Design review of a minibinder against a Bacteroidota ORF6N domain-containing protein

The target is an ORF6N domain-containing protein from Bacteroidota.

Target sequence: MNKQPAKSMLNSLIFQIKGQNVMLDSDLAKLYETDTKKLKQQVRRNIDRFPEDFMFELSESEKKQLLLQESRLSNLKFSYAPIMAFSEQGVAMLSSVLHSKRAIYANIEIMRAFVSYRAMMIENKELRNEIIRLDKKINNSFKFLLRKIDALTPVLTQPPRKTVGFKRKDQP

Starting binder: SEYEREYLRLNLETIVFNAPKMTPDQILRLLYGVLSKALADTPGVTDEQIERVAKDVRDFILS

The two are predicted to dock like this:
Amino acid sequence: MNKQPAKSMLNSLIFQIKGQNVMLDSDLAKLYETDTKKLKQQVRRNIDRFPEDFMFELSESEKKQLLLQESRLSNLKFSYAPIMAFSEQGVAMLSSVLHSKRAIYANIEIMRAFVSYRAMMIENKELRNEIIRLDKKINNSFKFLLRKIDALTPVLTQPPRKTVGFKRKDQP
Amino acid sequence: SEYEREYLRLNLETIVFNAPKMTPDQILRLLYGVLSKALADTPGVTDEQIERVAKDVRDFILS
């Protein structure tokens, strides 16, 4: 039996709050191998990049409700610090403000968890069809992105060099 | 690298999927942020070039 508990555990870190799929500051800090205080500090330094649909602080009622459903978070009951919750796009922005060398690798795994979570929660056939249509747009947008990046870095867009020893038959 | 390419792919997926919830400026700033992170070690790439790419990709997503 080949299980991937890391993916399953990351899915369990996603909550629905205010109708959004979110991860919490303390869980994200652990995944980025930093501490919660440092993560929150970076967000505050860049607060203009985090509108409310990217990051919000839990209200006391939202915190209470979360703690009732998640026993592993019970130690947060006694914390005075606000809990920051990050939507999927908020986590994407967070990856860009963190200075850790691990930020790219951790973000890949976190974003895979959000993709997996969406797939698991989609039971409506019409929503599934809409995601399939979006998949084409995503692929085309990525191809476009790569072309624009390749234009900036000619090494990536250079055509394959012809071999020096390759001779054409029509030449002496 | 392969990791920066996968990072860009996954974050672009998130941006496209959530684009209806975001303003064009929010899409731009997010694209700029992830491109800056992914291209941080690429010599010869300026912030203005990254911003131009971010604007072009935003316009493509919204078209």
């Amino acid at each position: 039996m080949n299980k991937q508990p890391a993916k399953s555990m990351l899915n369990s870190l996603i909550f629905q709050i205010k109708g959004q799929n979110v991860m919490l500051d303390s869980d994200l800090a652990k995944l980025y191998e930093t501490d919660t205080k440092k993560l929150k500090q970076q967000v505050r330094r860049n607060i203009d990049r985090f509108p409310e649909d990217f990051m919000f602080e839990l209200s006391e009622s939202e915190k209470k409700q979360l703690l009732l459903q998640e026993s592993r978070l019970s130690n947060l009951k006694f914390s005075y610090a606000p809990i920051m919750a990050f939507s999927e796009q908020g986590v994407a922005m967070l990856s860009s403000v963190l200075h850790s060398k691990r930020a790219i690798y951790a973000n890949i795994e976190i974003m895979r968890a959000f993709v997996s979570y969406r797939a698991m929660m989609i039971e409506n056939k019409e929503l599934r069809n809409e995601i399939i249509r979006l998949d084409k747009k995503i692929n085309n947008s990525f191809k476009f992105l790569l072309r624009k990046i390749d234009a900036l870095t000619p090494v990536l867009t250079q055509p394959p060099r012809k071999t020096v020893g390759f001779k054409r038959k029509d030449q002496p | 690298s392969e990791y920066e390419r996968e990072y860009l792919r996954l974050n672009l997926e998130t941006i496209v999927f959530n684009a209806p919830k975001m303003t064009p400026d929010q899409i731009l700033r997010l694209l700029y942020g992830v491109l800056s992170k992914a291209l941080a070690d690429t010599p010869g790439v300026t912030d203005e070039q990254i911003e131009r790419v971010a604007k072009d990709v935003r316009d493509f997503i919204l078209s």

The structures and binding effects described here may be plausible, but all were computed and none was measured.

The first mutant combined Y3→E and T14→S in the binder's first helix, and it scored below the starting design, which remained the baseline. Y3 had rested against the target's Y105 and I108; glutamate hydrogen-bonded to Y105 but no longer reached I108. Serine kept the hydrogen bond from T14 to the target's E88 but, lacking threonine's methyl group, lost Q89 and M111. Both swaps gave up nonpolar contact, so either could have been responsible.

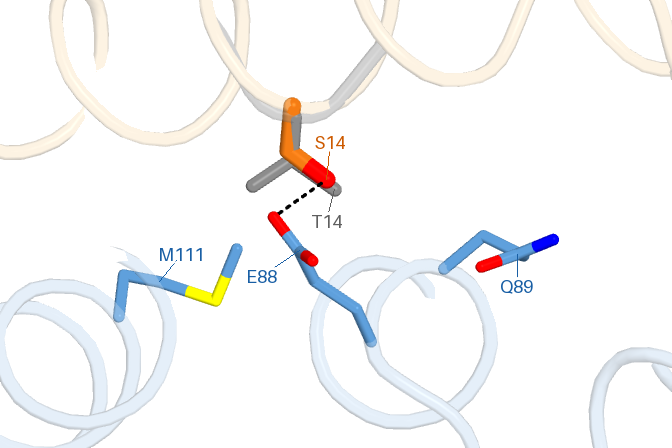
T14→S beside the target's E88, Q89 and M111, with the old side chain in gray, the new one in orange and target residues in blue. Dashes in these pictures mark polar contacts in a single prediction; the text counts only contacts that most of the models share.

E13→V, also in the first helix, was predicted to be tolerated, with no real gain, and was not kept. Valine still touched the target's I138 but could not replace the glutamate's salt bridge to the target's R118. That charge pair apparently contributed little, or a more hydrophobic side chain made up for it.

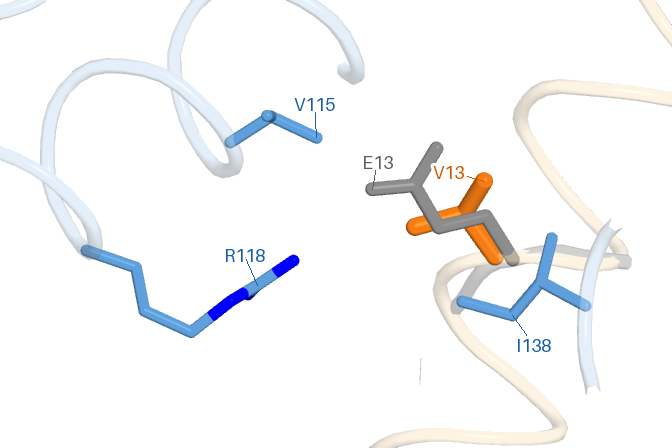
E13→V with the target's V115, R118 and I138.

Swapping Q26→E in the second helix left predicted affinity about level, and the baseline stood. Glutamate retained the contact with the target's P51 and added F54, but brought a negative charge close to the target's D53. Extra contact and repulsion may have cancelled out.

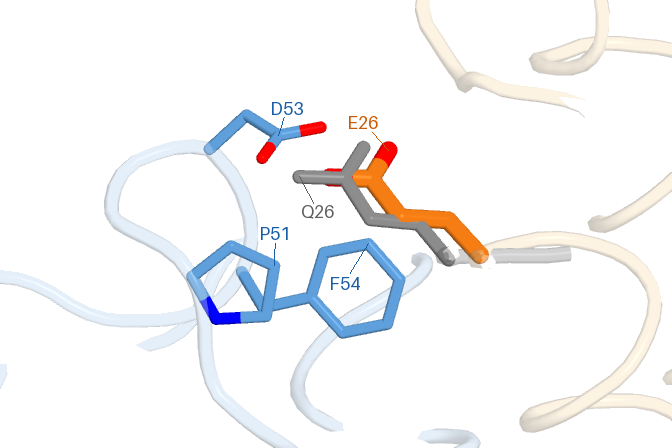
Q26→E near the target's P51, D53 and F54.

A mutant pairing Y7→W in the first helix with D56→W in the third scored far below the baseline and was discarded. Y7 had lain against the target's S95, I104, N107 and I108, hydrogen-bonding to S95. Tryptophan lost S95 and bonded to N107 instead. At binder position 56, tryptophan still met the target's F144 and K148, but the aspartate's salt bridge to K148 was gone. Each swap traded a specific polar interaction for bulk, and their costs could not be separated.

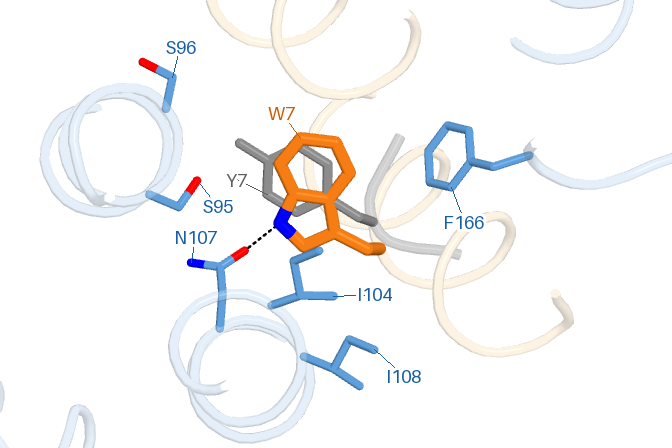
Y7→W among the target's S95, I104, N107 and I108.

N18→Y in the first helix and R29→S in the second were together expected to enhance affinity, and this mutant became the baseline. Asparagine had touched only the target's Q89, whereas the longer tyrosine lay against both E88 and Q89 and hydrogen-bonded to E88. Serine gave up the arginine's salt bridge and backbone hydrogen bond to the target's D48, and only grazed R49 and M93. The tyrosine offered the more visible explanation, but this comparison could credit only the pair.

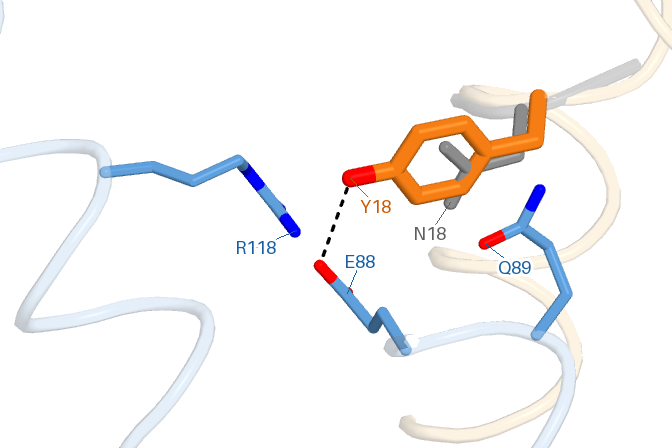
N18→Y with the target's E88, Q89 and R118.

Predicted affinity was lower with Y7→L and D56→W, so neither was retained. Leucine kept the contacts with the target's I104, N107 and I108 but had no hydroxyl to offer S95, and W56 again lacked the salt bridge to the target's K148. Nearby, the binder's N11 lost its hydrogen bond to the target's N107. The drop was smaller than with tryptophan at position 7, though the baselines differed, and the shared D56→W could have contributed to both.

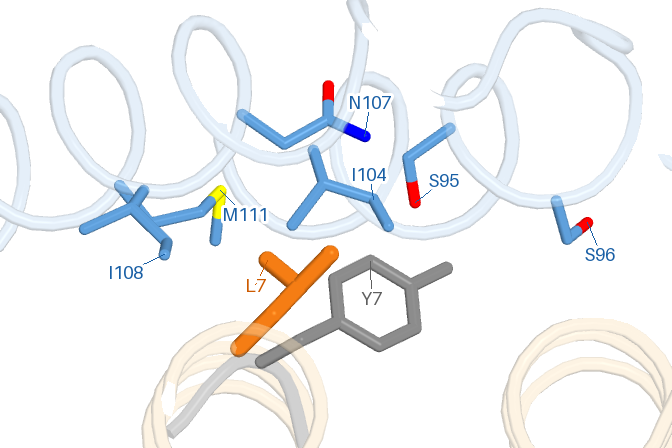
Y7→L among the target's S95, I104, N107 and I108.

M22→E, in the loop after the first helix, was predicted to be harmful and was dropped. Methionine had leaned on the target's F54. Glutamate kept that contact and gained a hydrogen bond to the target's Q89, but sat close to its D53. An acid between an aromatic ring and another acid probably cost more than the new bond returned.

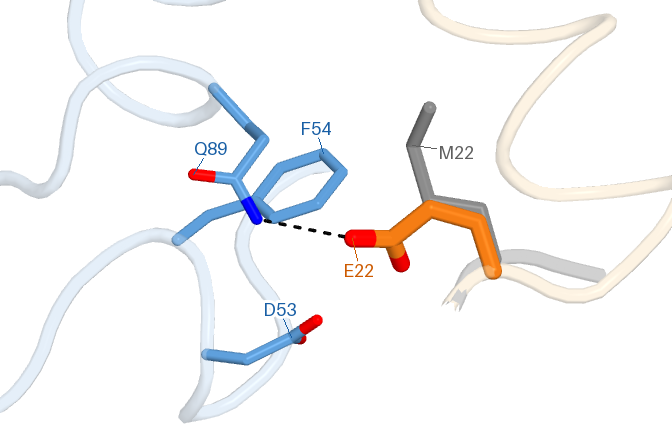
M22→E beside the target's D53, F54 and Q89.

The mutant carrying G33→Y in the second helix scored below the baseline and was set aside. Glycine had only brushed the target's R49 and S96, while tyrosine pressed against both and against M93. The added contacts did not explain the loss, although a large ring may have crowded a spot where the helix lay close to the target.

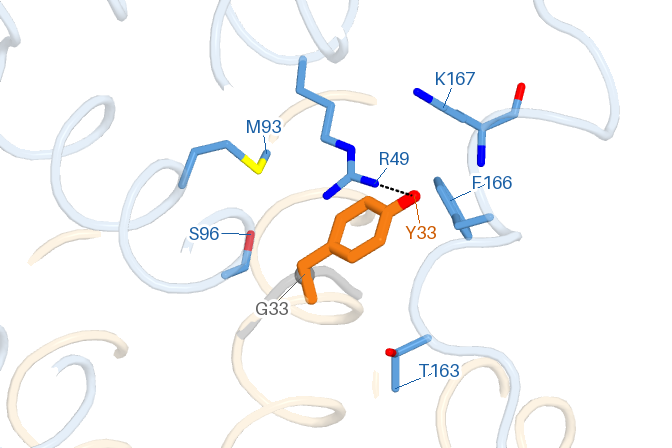
G33→Y with the target's R49, M93 and S96.

L30→I in the second helix, combined with V57→N in the third, was expected to reduce affinity and was not adopted. Isoleucine touched the same target residues as leucine: F54, A92 and M93. Asparagine stayed against the target's F144 and L145 and added a hydrogen bond to the L145 backbone. Placing a polar amide on that hydrophobic surface was a plausible cost, but the altered branching at position 30 could also have mattered.

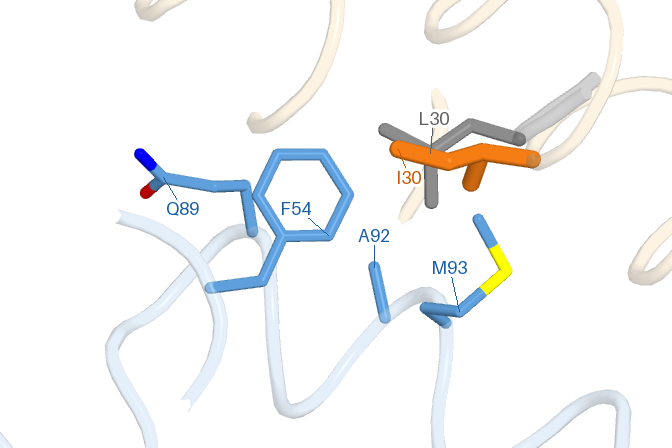
L30→I against the target's F54, Q89, A92 and M93.

Together, Y18→K at the end of the first helix and P43→V in the loop after the second were predicted to be severely damaging, and the baseline was unchanged. Lysine remained beside the target's E88 and Q89, but lost the tyrosine's hydrogen bond and formed no salt bridge, despite its complementary charge. Proline had only skimmed the target's L156, and valine made no lasting contact. The missing tyrosine may have hurt, as may a looser loop without its proline.

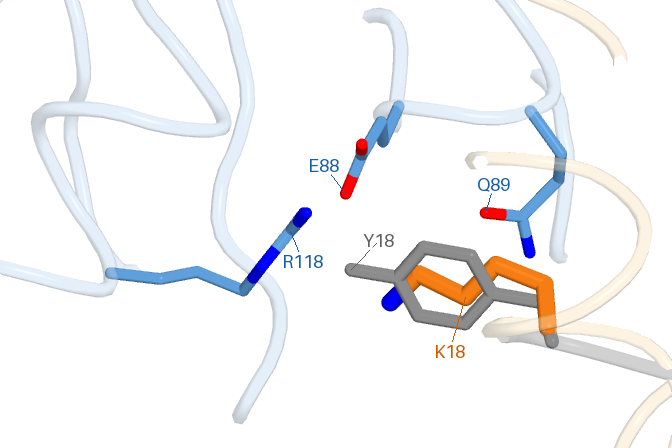
Y18→K near the target's E88, Q89 and R118.

Q49→M in the third helix was predicted to be harmless but brought no advantage, so glutamine stayed. Both side chains lay against the target's L152, which suggested that this contact gained little from being more hydrophobic.

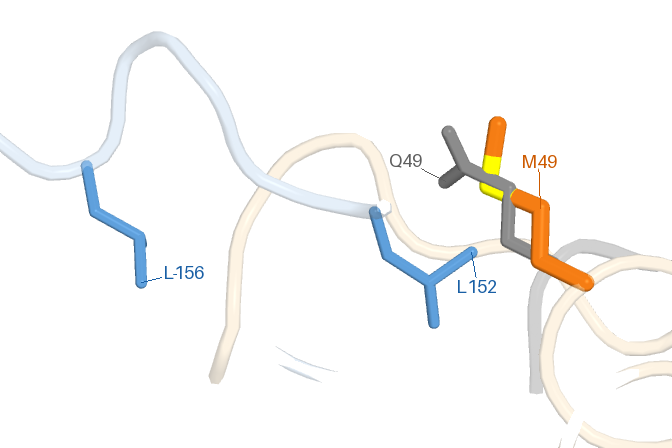
Q49→M with the target's L152 and L156.

With L10→V in the first helix, predicted affinity was higher, and the mutant became the new baseline. Leucine had touched the target's I108, M111 and R112; the shorter valine kept only I108 and M111. Elsewhere, the binder's E4 gained a salt bridge to the target's K101, while the binder's Y3 lost contact with I108 and its E13 lost the bridge to R118. The smaller side chain may have let the helix settle differently, though the contacts alone did not account for the gain.

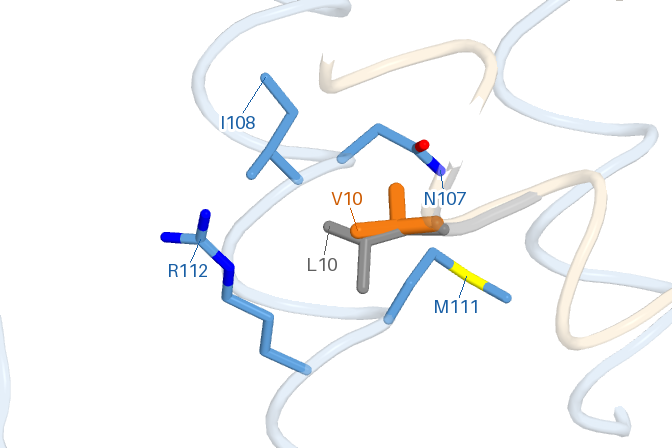
L10→V beside the target's N107, I108, M111 and R112.

Combining Y3→E in the first helix with S29→R in the second gave a mutant that scored far below the baseline and was abandoned. Tyrosine had rested on the target's Y105, whereas glutamate made only glancing contact with I104, Y105 and I108. Arginine recovered its original salt bridge and backbone hydrogen bond to the target's D48. Those interactions evidently could not offset the loss, but the result did not show whether the arginine itself was a liability.

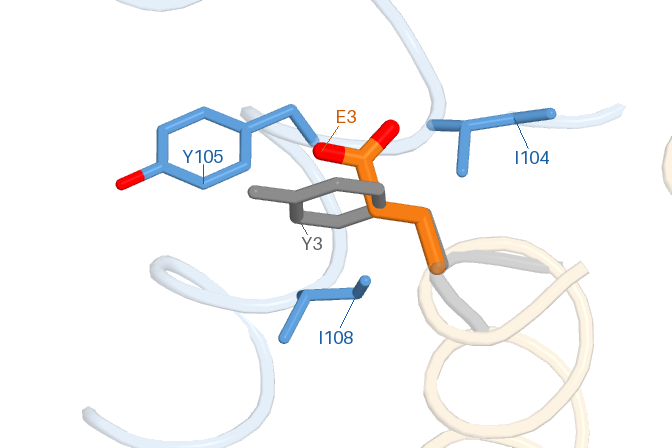
Y3→E near the target's I104, Y105 and I108.

Y18→N, which restored the starting residue in the first helix, was expected to reduce affinity, and tyrosine was retained. Asparagine still touched the target's Q89 but lost both the contact and the hydrogen bond with E88. Because this swap came alone, it showed that Y18 was favored over asparagine in this baseline, probably for its reach to E88.

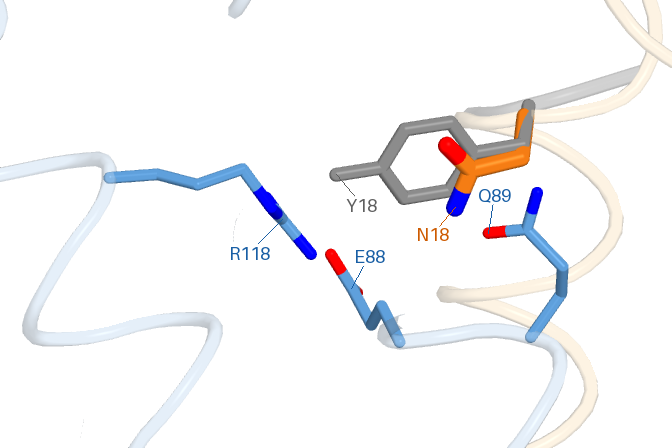
Y18→N with the target's E88, Q89 and R118.

The first-helix pair Y3→E and T14→S, applied to the current baseline, was predicted to be harmful and was not carried forward. This time glutamate lost the target's Y105 altogether and only grazed I104 and I108. Serine again preserved the hydrogen bond to the target's E88 while losing M111. Every mutant containing Y3→E fared poorly, but that swap was never tested alone.

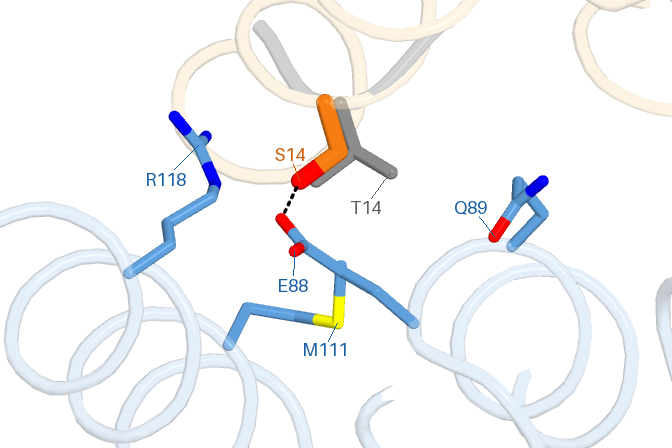
T14→S beside the target's E88, Q89, M111 and R118.

F17→L in the first helix scored below the baseline, so phenylalanine stayed. Its ring had spanned the target's R118 and L134, whereas leucine reached only R118, and the binder's E13 also lost contact with the target's V115. Hydrophobicity alone seemed insufficient here without the size of the aromatic ring.

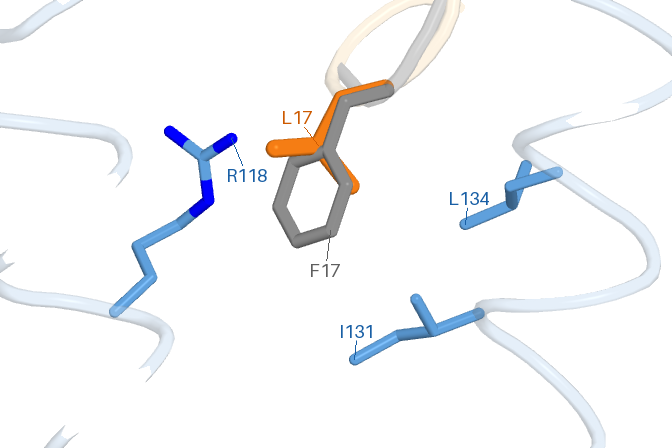
F17→L with the target's R118, I131 and L134.

The best design carried L10→V, N18→Y and R29→S. It scored far above the starting design, and its interface was modelled with confidence.

Final binder: SEYEREYLRVNLETIVFYAPKMTPDQILSLLYGVLSKALADTPGVTDEQIERVAKDVRDFILS

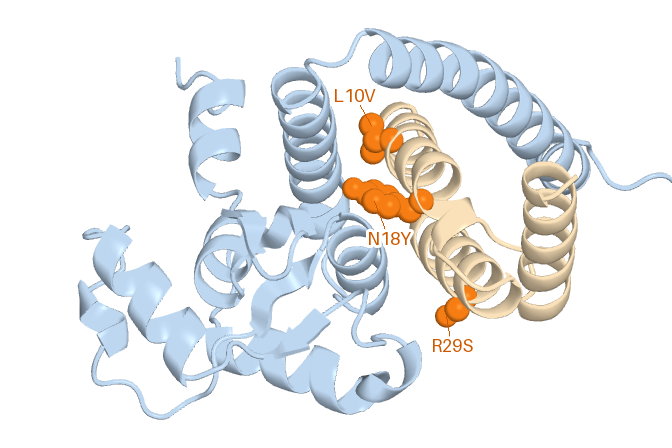
The final complex, with the target in pale blue, the binder in pale orange and the side chains that differ from the start as orange spheres.

For this target, the predictions favor a first helix with aromatic and compact hydrophobic side chains in particular places. The clearest evidence came from single swaps: valine over leucine at binder position 10, against the target's I108 and M111; phenylalanine over leucine at 17, spanning R118 and L134; and tyrosine over asparagine at 18, hydrogen-bonded to E88. Beyond that helix, they favor methionine over glutamate at 22, beside the target's F54, and glycine over tyrosine at 33.

Paired swaps gave weaker support for keeping the binder's Y3 on the target's Y105, Y7 bonded to S95, and T14 against E88 and M111. The same caution applies to the binder's L30 on the target's F54, A92 and M93, its V57 on F144 and L145, its D56 paired with K148, and its S29 and P43. The binder's L12, L35 and F60 also covered the target helix bearing F142, F144 and L145, but were never varied. Binder positions 13, 26 and 49 each tolerated the one alternative tried.

The predictions argue against an acid at binder position 22, a bulky ring at 33, and trimming the aromatics at 17 and 18. They also caution against judging a swap by its new contacts, since several mutants gained a hydrogen bond or salt bridge and still scored below the baseline.